# Mutating a nanobody against methyltransferase type 11

The target was methyltransferase type 11, possibly a single domain of it: MIFKTSSKYNLASNLYDFMERGIEAKLFSKLREKVIPLAAGTVLEIGVGTGKNLQYYNQSVKVSAIDFSKGMLEKADKKLKQLNRQNIELILMDAQNLKFENNQFDSITAAFVFCTVPDPVKGLKETYRVLKPGGKAFFIEHMLTDNYFINSILFMMNIFSKIFLGTSMIRKTENNIKAAGFKVTSSERYHYGIVRVIVAEKSIK

The starting nanobody (VHH) was: QVQLVESGGALVQPGGSLRLSCAASGFTLSNYRVRWYRQAPGKEREWVAGMNLALDRASYEDSVKGRFTISRDDARNTVYLQMNSLKPEDTAVYYCNVLRGREYWGQGTQVTVSS

Backbone model:
Amino acid sequence: MIFKTSSKYNLASNLYDFMERGIEAKLFSKLREKVIPLAAGTVLEIGVGTGKNLQYYNQSVKVSAIDFSKGMLEKADKKLKQLNRQNIELILMDAQNLKFENNQFDSITAAFVFCTVPDPVKGLKETYRVLKPGGKAFFIEHMLTDNYFINSILFMMNIFSKIFLGTSMIRKTENNIKAAGFKVTSSERYHYGIVRVIVAEKSIK
Amino acid sequence: QVQLVESGGALVQPGGSLRLSCAASGFTLSNYRVRWYRQAPGKEREWVAGMNLALDRASYEDSVKGRFTISRDDARNTVYLQMNSLKPEDTAVYYCNVLRGREYWGQGTQVTVSS
């Protein structure tokens, strides 16, 4: 007898996907609310995406937010218009070749950019170049894919492996950040190791 | 060297039209947002209009909507502000601005609307 196993499994899968989307949105939004306001002065955001960070910047900062994808910038622009913010600029730009002068930014925020590019050290060296001496860079890393259904399955079946894999990728990212010239001043885990915030500085001398 | 130069300011009568230009040198405008500000005597500088050239999307302050239009000429690396149905309250020095790591401002162009 085939129980209603396939029907029960399909219902359970839909319920898990619904809960995963809610939990991820809540967890990530709280992290953004904590970290993004730490950016001060003239700010560069690398990889603005759909603009999920934009609402958390202080009104007193000046933000240049870049993305390589015009489609992502269009979504970010819709969000920016809803926020009615004049202190944020959206710019089409490749993080591996920043069209900014040396030492221009007081703070940099970057999420998921350097774990997904073919040559992360090149982009990190560009990030270091444009950061002012004494400036801070906030690197936000999470190990989740864009497919929330896949992520919930990975959580349930391989939570230990995902935490271990995430730790390995974060250590490589920290080494790449150091290789670009930064001094890593903190590396904190959030949300059961799914997200890590790395704070790095460009030394004054 | 990065530079913005405004031009086209003049004395016009109420109801008249002007076209201001903002020409950039030292970088290509097409990936940036260009903003127009104005400053009337004794008042603070206020935002008037802006265009994100990468997205081909313009926005306007409420008091100028329908009268002012931003356009672009990428070959000349220039943005224009077409000002129609000018009123005495539009009298100001007009500035263009780009945020490119830091703010860049032109030196301004005077627009005077009086009979």

The site combined target strands carrying Lys62 and Glu89 to Leu92, a helix face from Lys70 to Asp77, and loops around Gln86 and Phe100. Numbering is sequential along each chain, with no antibody scheme, and all mutations are the binder's. Structures and binding outcomes alike were computed, and none was checked by experiment.

## Round 1

The starting sequence, as the working design, received Arg35Glu and Arg100His. Arg35 had salt-bridged target Glu89 and hydrogen-bonded the Gln86 backbone, while Arg100 met target Phe100 and the Lys99 backbone. Following these mutations, the binder was predicted to bind more weakly. No reliable pose emerged, though a glutamate facing target Glu89 would plausibly be repelled.

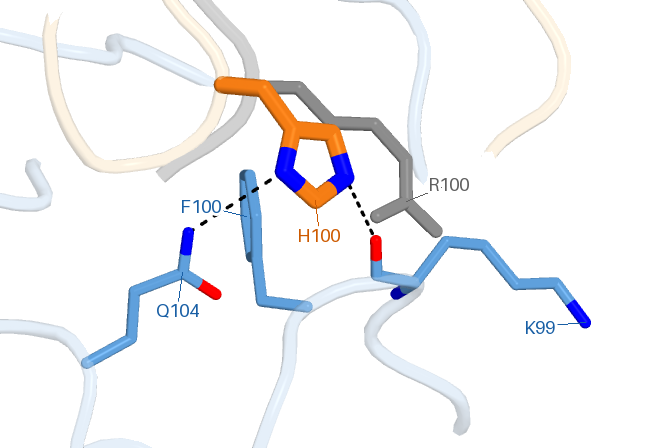
Arg100His near target Lys99, Phe100 and Gln104, with the old side chain gray, the new orange and target residues blue. These views use one predicted model apiece and draw its polar contacts as dashes; the text goes by what most predictions agree on, which may be fewer bonds.

## Round 2

Arg33Tyr and Arg57Leu replaced a CDR1 arginine lying against target Glu89 and a CDR2 arginine grazing target Asp77. The outcome was a predicted loss of binding. The variant's placement was too uncertain to blame either mutation.

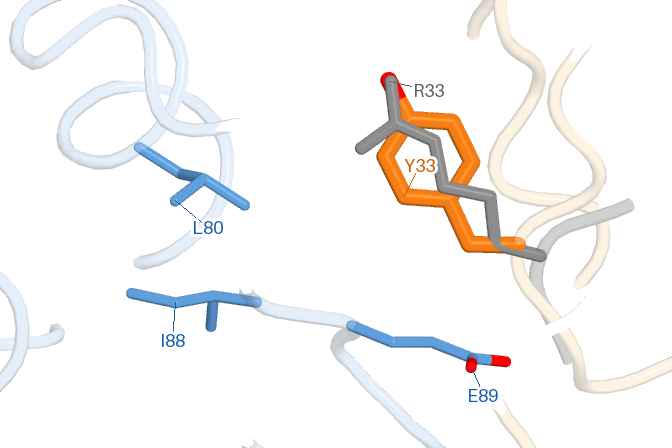
Arg33Tyr near target Leu80, Ile88 and Glu89.

## Round 3

Arg33Tyr came with Leu99Pro in CDR3. Both old residues touched target Glu89, and Leu99 also met target Lys62. This variant was predicted to underperform the working design. Its contacts were unresolved, but proline may have distorted the CDR3 backbone.

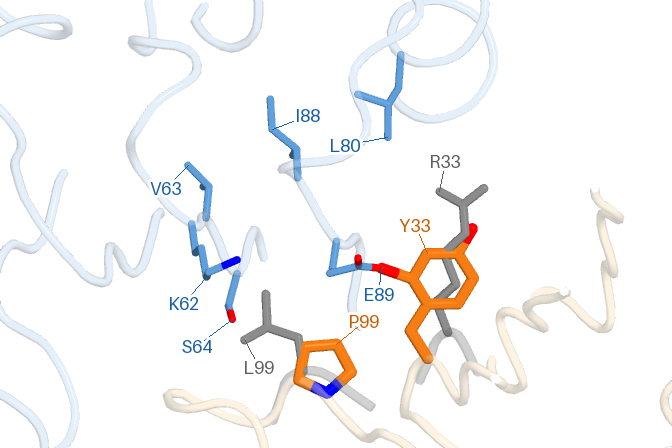
Leu99Pro and Arg33Tyr near target Lys62 and Glu89.

## Round 4

Arg33Tyr was combined with Gly101Ser and Glu103Asn. Gly101 had skimmed the target around Ser64 and Gln104, and Glu103 salt-bridged target Lys62. Following these changes, modelled binding was weaker, with no clear pose. Asparagine cannot form that salt bridge, which may have contributed.

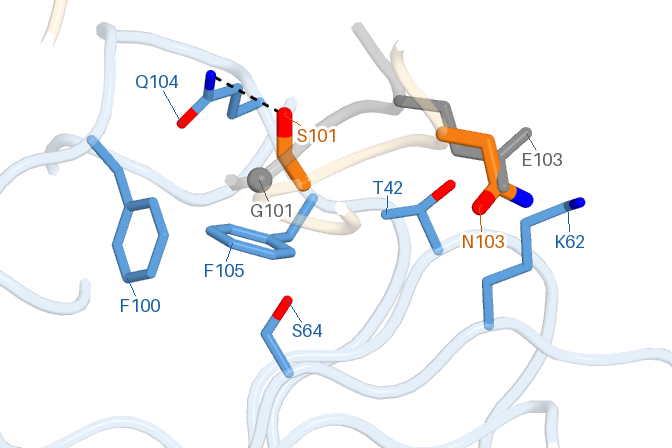
Gly101Ser and Glu103Asn near target Lys62, Ser64 and Gln104.

## Round 5

Arg57Thr and Leu99Met changed the arginine grazing target Asp77 and the leucine against target Lys62 and Glu89. The outcome was a predicted gain in binding, and this became the working design.

Thr57 hydrogen-bonded target Asp77, Met99 kept leucine's partners, and binder Arg102 gained a salt bridge to target Glu101. A short hydroxyl side chain may have reached the aspartate more neatly than arginine, though neither mutation was tested alone.

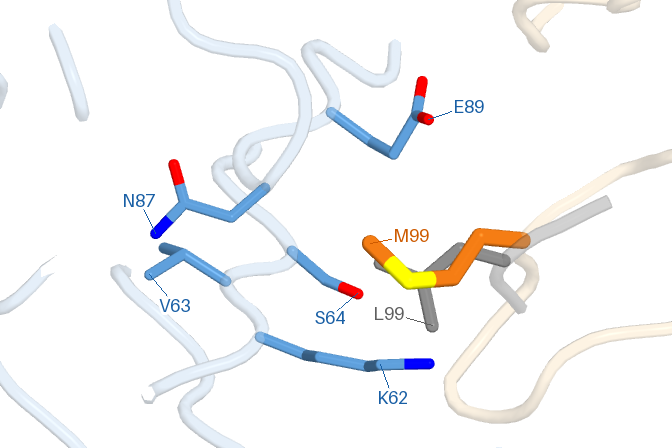
Leu99Met near target Lys62, Ser64 and Glu89.

## Round 6

Leu55Asn and Thr57Ile altered CDR2, where Leu55 rested on target Lys70, Leu73, Glu74 and Asp77, and Thr57 bonded that aspartate. The variant fell far short of the working design in predicted binding and could not be placed reliably. Asparagine probably offered poorer hydrophobic packing, and isoleucine lacks threonine's hydroxyl.

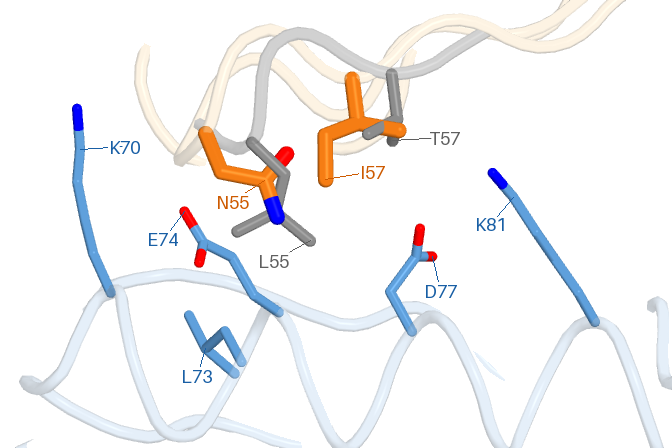
Leu55Asn and Thr57Ile near target Leu73, Glu74 and Asp77.

## Round 7

Tyr32Ile and Thr57Trp replaced the ring against target Ile91 and the hydroxyl bonded to target Asp77. Following this pair, predicted binding was much weaker. Without a dependable pose, lost aromatic packing and crowding by tryptophan remained guesses.

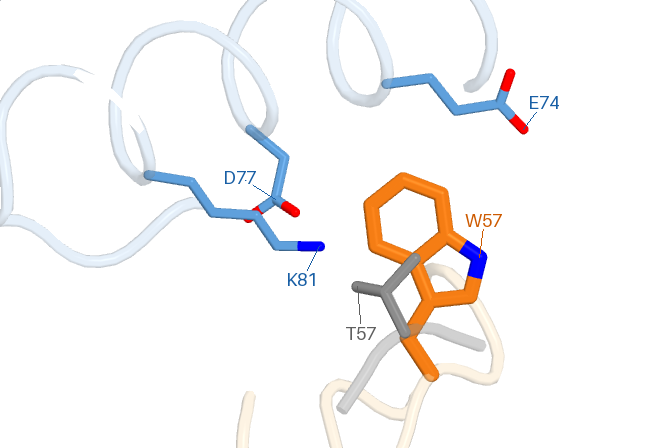
Thr57Trp near target Glu74, Asp77 and Lys81.

## Round 8

Arg35Phe, Thr57Val and Gly101Ser changed the partner of target Gln86 and Glu89, the partner of target Asp77, and the glycine near target Ser64. The outcome was a large loss of computed binding. The pose was uncertain, but neither phenylalanine nor valine could supply the original side-chain hydrogen bonds.

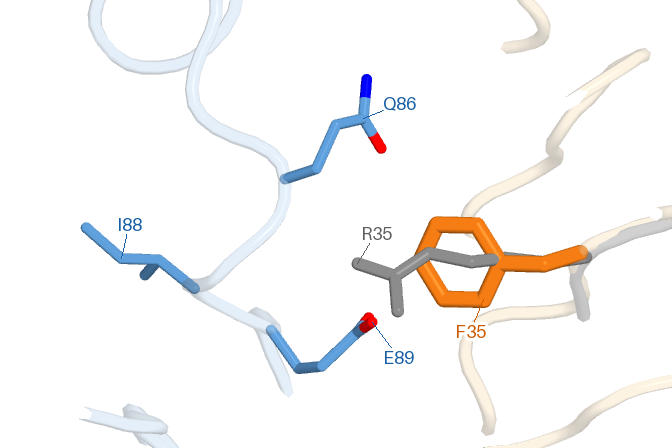
Arg35Phe, laid onto the earlier design's pose, near target Gln86, Ile88 and Glu89.

## Round 9

Tyr32Arg and Leu55Phe replaced the residues against target Ile91 and the target helix. This binder was predicted to underperform the working design badly, and had no settled pose. Charge beside a hydrophobic residue or an oversized ring on the helix could explain it.

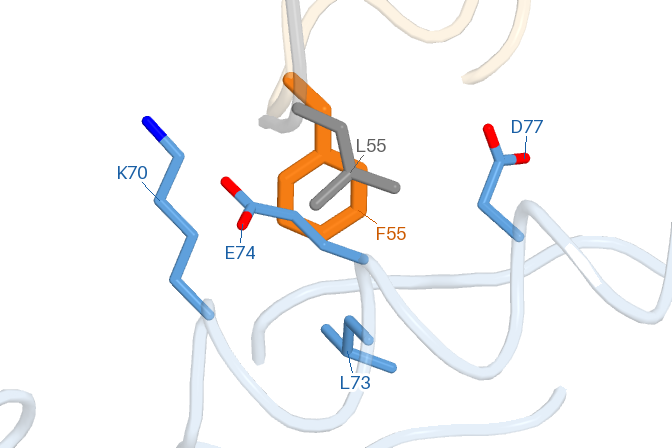
Leu55Phe near target Lys70, Leu73, Glu74 and Asp77.

## Round 10

Arg33Tyr, Met99Leu and Glu103Asp altered the group contacting target Lys62 and Glu89. Following these mutations, the binder was expected to bind far more weakly. Its contacts could not be assigned, although aspartate may have been too short to reach target Lys62.

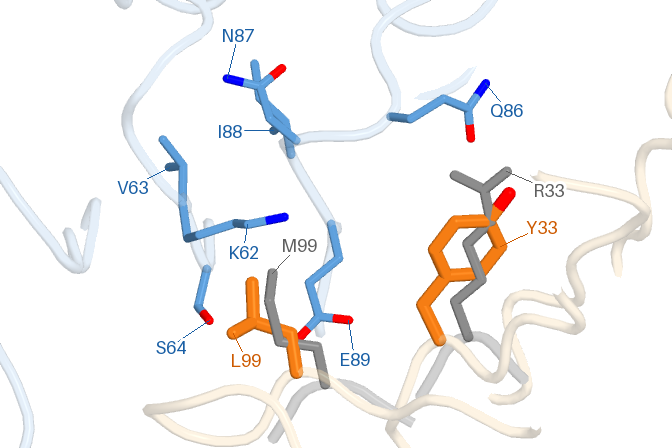
Met99Leu and Arg33Tyr near target Lys62, Ile88 and Glu89.

## Round 11

Arg33His and Met99Phe put rings in place of flexible chains lying against target Glu89 and, for Met99, Lys62. The outcome was a steep predicted loss of binding. No trustworthy pose resulted; perhaps rigid rings fitted these strands poorly.

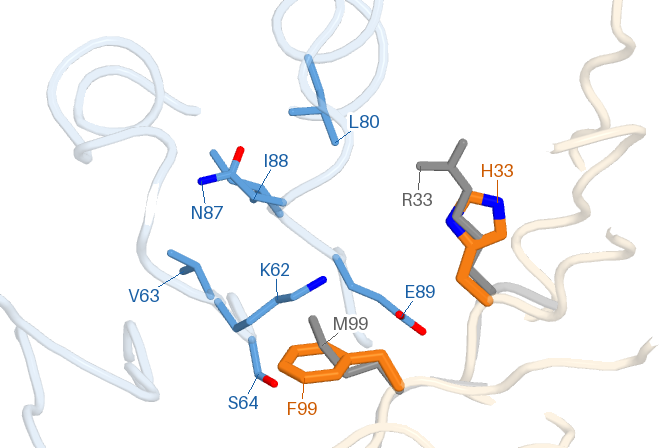
Met99Phe and Arg33His near target Lys62, Ile88 and Glu89.

## Round 12

Leu55Ile alone changed the residue against target Lys70, Leu73, Glu74 and Asp77. The variant outperformed the working design in predicted binding and replaced it.

Ile55 touched the same residues. Elsewhere, binder Asn31 regained a starting hydrogen bond to the target Leu92 backbone, and the backbones of binder Arg100 and Gly101 bonded target Gln104 and Ser64, respectively. Isoleucine branches closer to the backbone, which may have subtly reseated the nanobody.

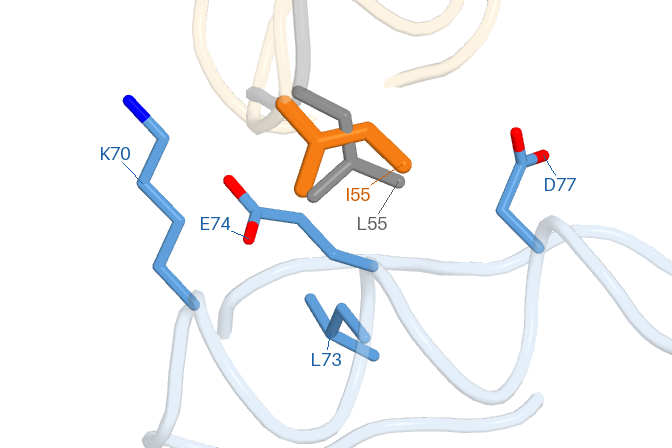
Leu55Ile near target Lys70, Leu73, Glu74 and Asp77.

## Round 13

Arg35Phe and Ile55Leu replaced the partner of target Gln86 and Glu89 and returned leucine to the helix contact. Following both, modelled binding was far weaker, with no convincing pose. The reversion undid round 12, but so large a drop suggested that losing Arg35's polar contacts also hurt.

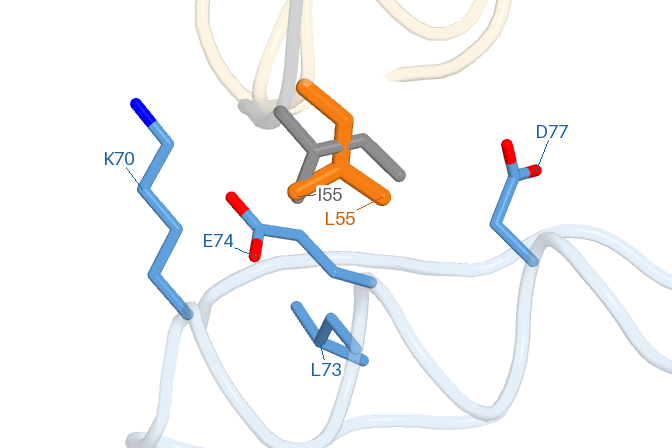
Ile55Leu near target Lys70, Leu73, Glu74 and Asp77.

## Round 14

Arg100Tyr changed a residue that bonded the target Lys99 backbone, lay against target Phe100 and reached target Gln104 through its own backbone. The outcome was a predicted loss of binding. Tyr100 only brushed target Lys99 and Gln104, and binder Gly101 lost its bond to target Ser64. The ring probably seated poorly against this loop.

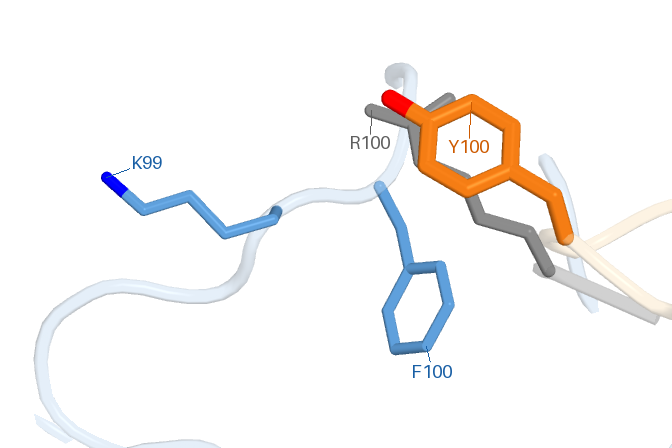
Arg100Tyr near target Lys99 and Phe100.

## Round 15

Arg100Leu replaced the same partner of target Lys99, Phe100 and Gln104. This variant roughly matched the working design in predicted binding and was not kept. Leu100 still contacted target Phe100, although the hydrogen bonds to target Lys99, Gln104 and Ser64 disappeared. Aliphatic packing therefore seemed to matter more here than charge.

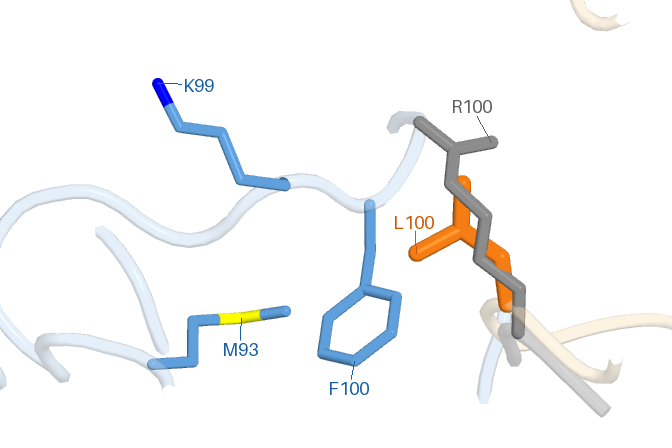
Arg100Leu near target Met93, Lys99 and Phe100.

## Round 16

Arg33Leu and Ala58Asn changed the arginine against target Glu89 and an alanine just reaching target Lys81. Following these mutations, predicted binding was much weaker. There were no reliable contacts to explain why.

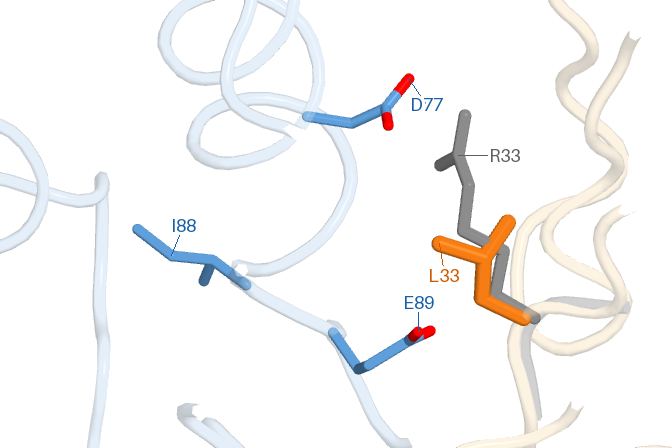
Arg33Leu near target Asp77, Ile88 and Glu89.

## Round 17

Arg33Asp, Ser59His and Arg100Leu came together. Arg33 had touched target Glu89, Ser59 had no steady partner, and Arg100 met target Lys99, Phe100 and Gln104. The outcome was a predicted gain in binding, and all were kept.

His59 hydrogen-bonded target Asp77 and packed against it and Lys81, while Asp33 only grazed the target. The backbones of Leu100 and Gly101 now bonded target Glu89, and Leu100 kept the backbone bond to target Gln104. Binder Arg35 lost its salt bridge, Asn31 lost its side-chain bond to target Leu92, and binder Lys65 approached the like-charged target Lys81. The added helix contact and the new partners for target Glu89 plausibly outweighed these costs, but no single mutation could be credited.

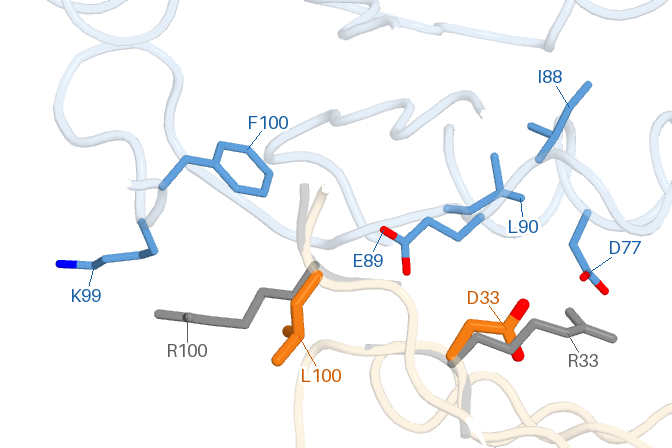
Arg100Leu and Arg33Asp near target Glu89, Lys99 and Phe100.

## What this target wants

The best design carried Arg33Asp, Leu55Ile, Arg57Thr, Ser59His, Leu99Met and Arg100Leu: QVQLVESGGALVQPGGSLRLSCAASGFTLSNYDVRWYRQAPGKEREWVAGMNLAIDTAHYEDSVKGRFTISRDDARNTVYLQMNSLKPEDTAVYYCNVMLGREYWGQGTQVTVSS

It was predicted to bind far better than the start, with moderate confidence in the modelled interface.

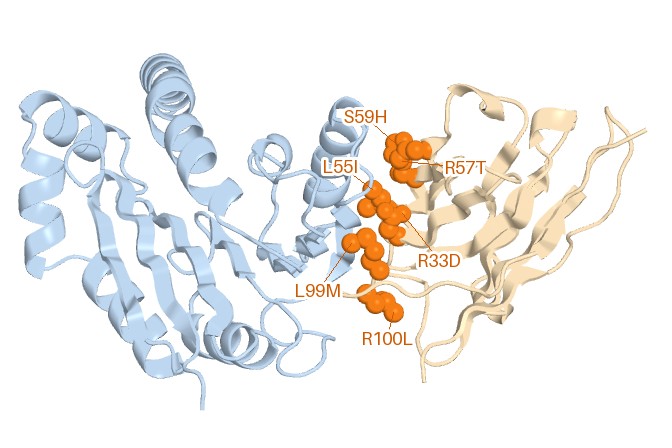
The final complex, with the target pale blue, the binder pale orange and side chains that differ from the start as orange spheres.

At the target helix, the predictions favored a branched aliphatic residue at binder position 55, with isoleucine ahead of leucine. They also favored hydrogen-bonding side chains near target Asp77, first Thr57 and then the added His59.

Along the strands, the favored design kept binder Asn31 and Tyr32 on target Leu92 and Ile91, Asn52 bonded to the target Leu90 backbone, and Arg35 bonded to the target Gln86 and Ile88 backbones. Framework Trp47 also met target Gln86. Neither Arg35's salt bridge nor a positive charge at binder position 33 appeared essential.

In CDR3, the predictions favored flexible Met99 against target Lys62 and Glu89, acidic Glu103 paired with that lysine, and leucine or arginine at 100. Binder Gly101 offered its backbone to target Ser64, Glu89 and Gln104.

The clearest thing to avoid was tyrosine at binder position 100. The predictions also disfavored replacing Tyr32, Arg35 or Glu103, rings at 33, 55 or 99, and hydrophobic residues at 57, although those warnings came only from combined mutations.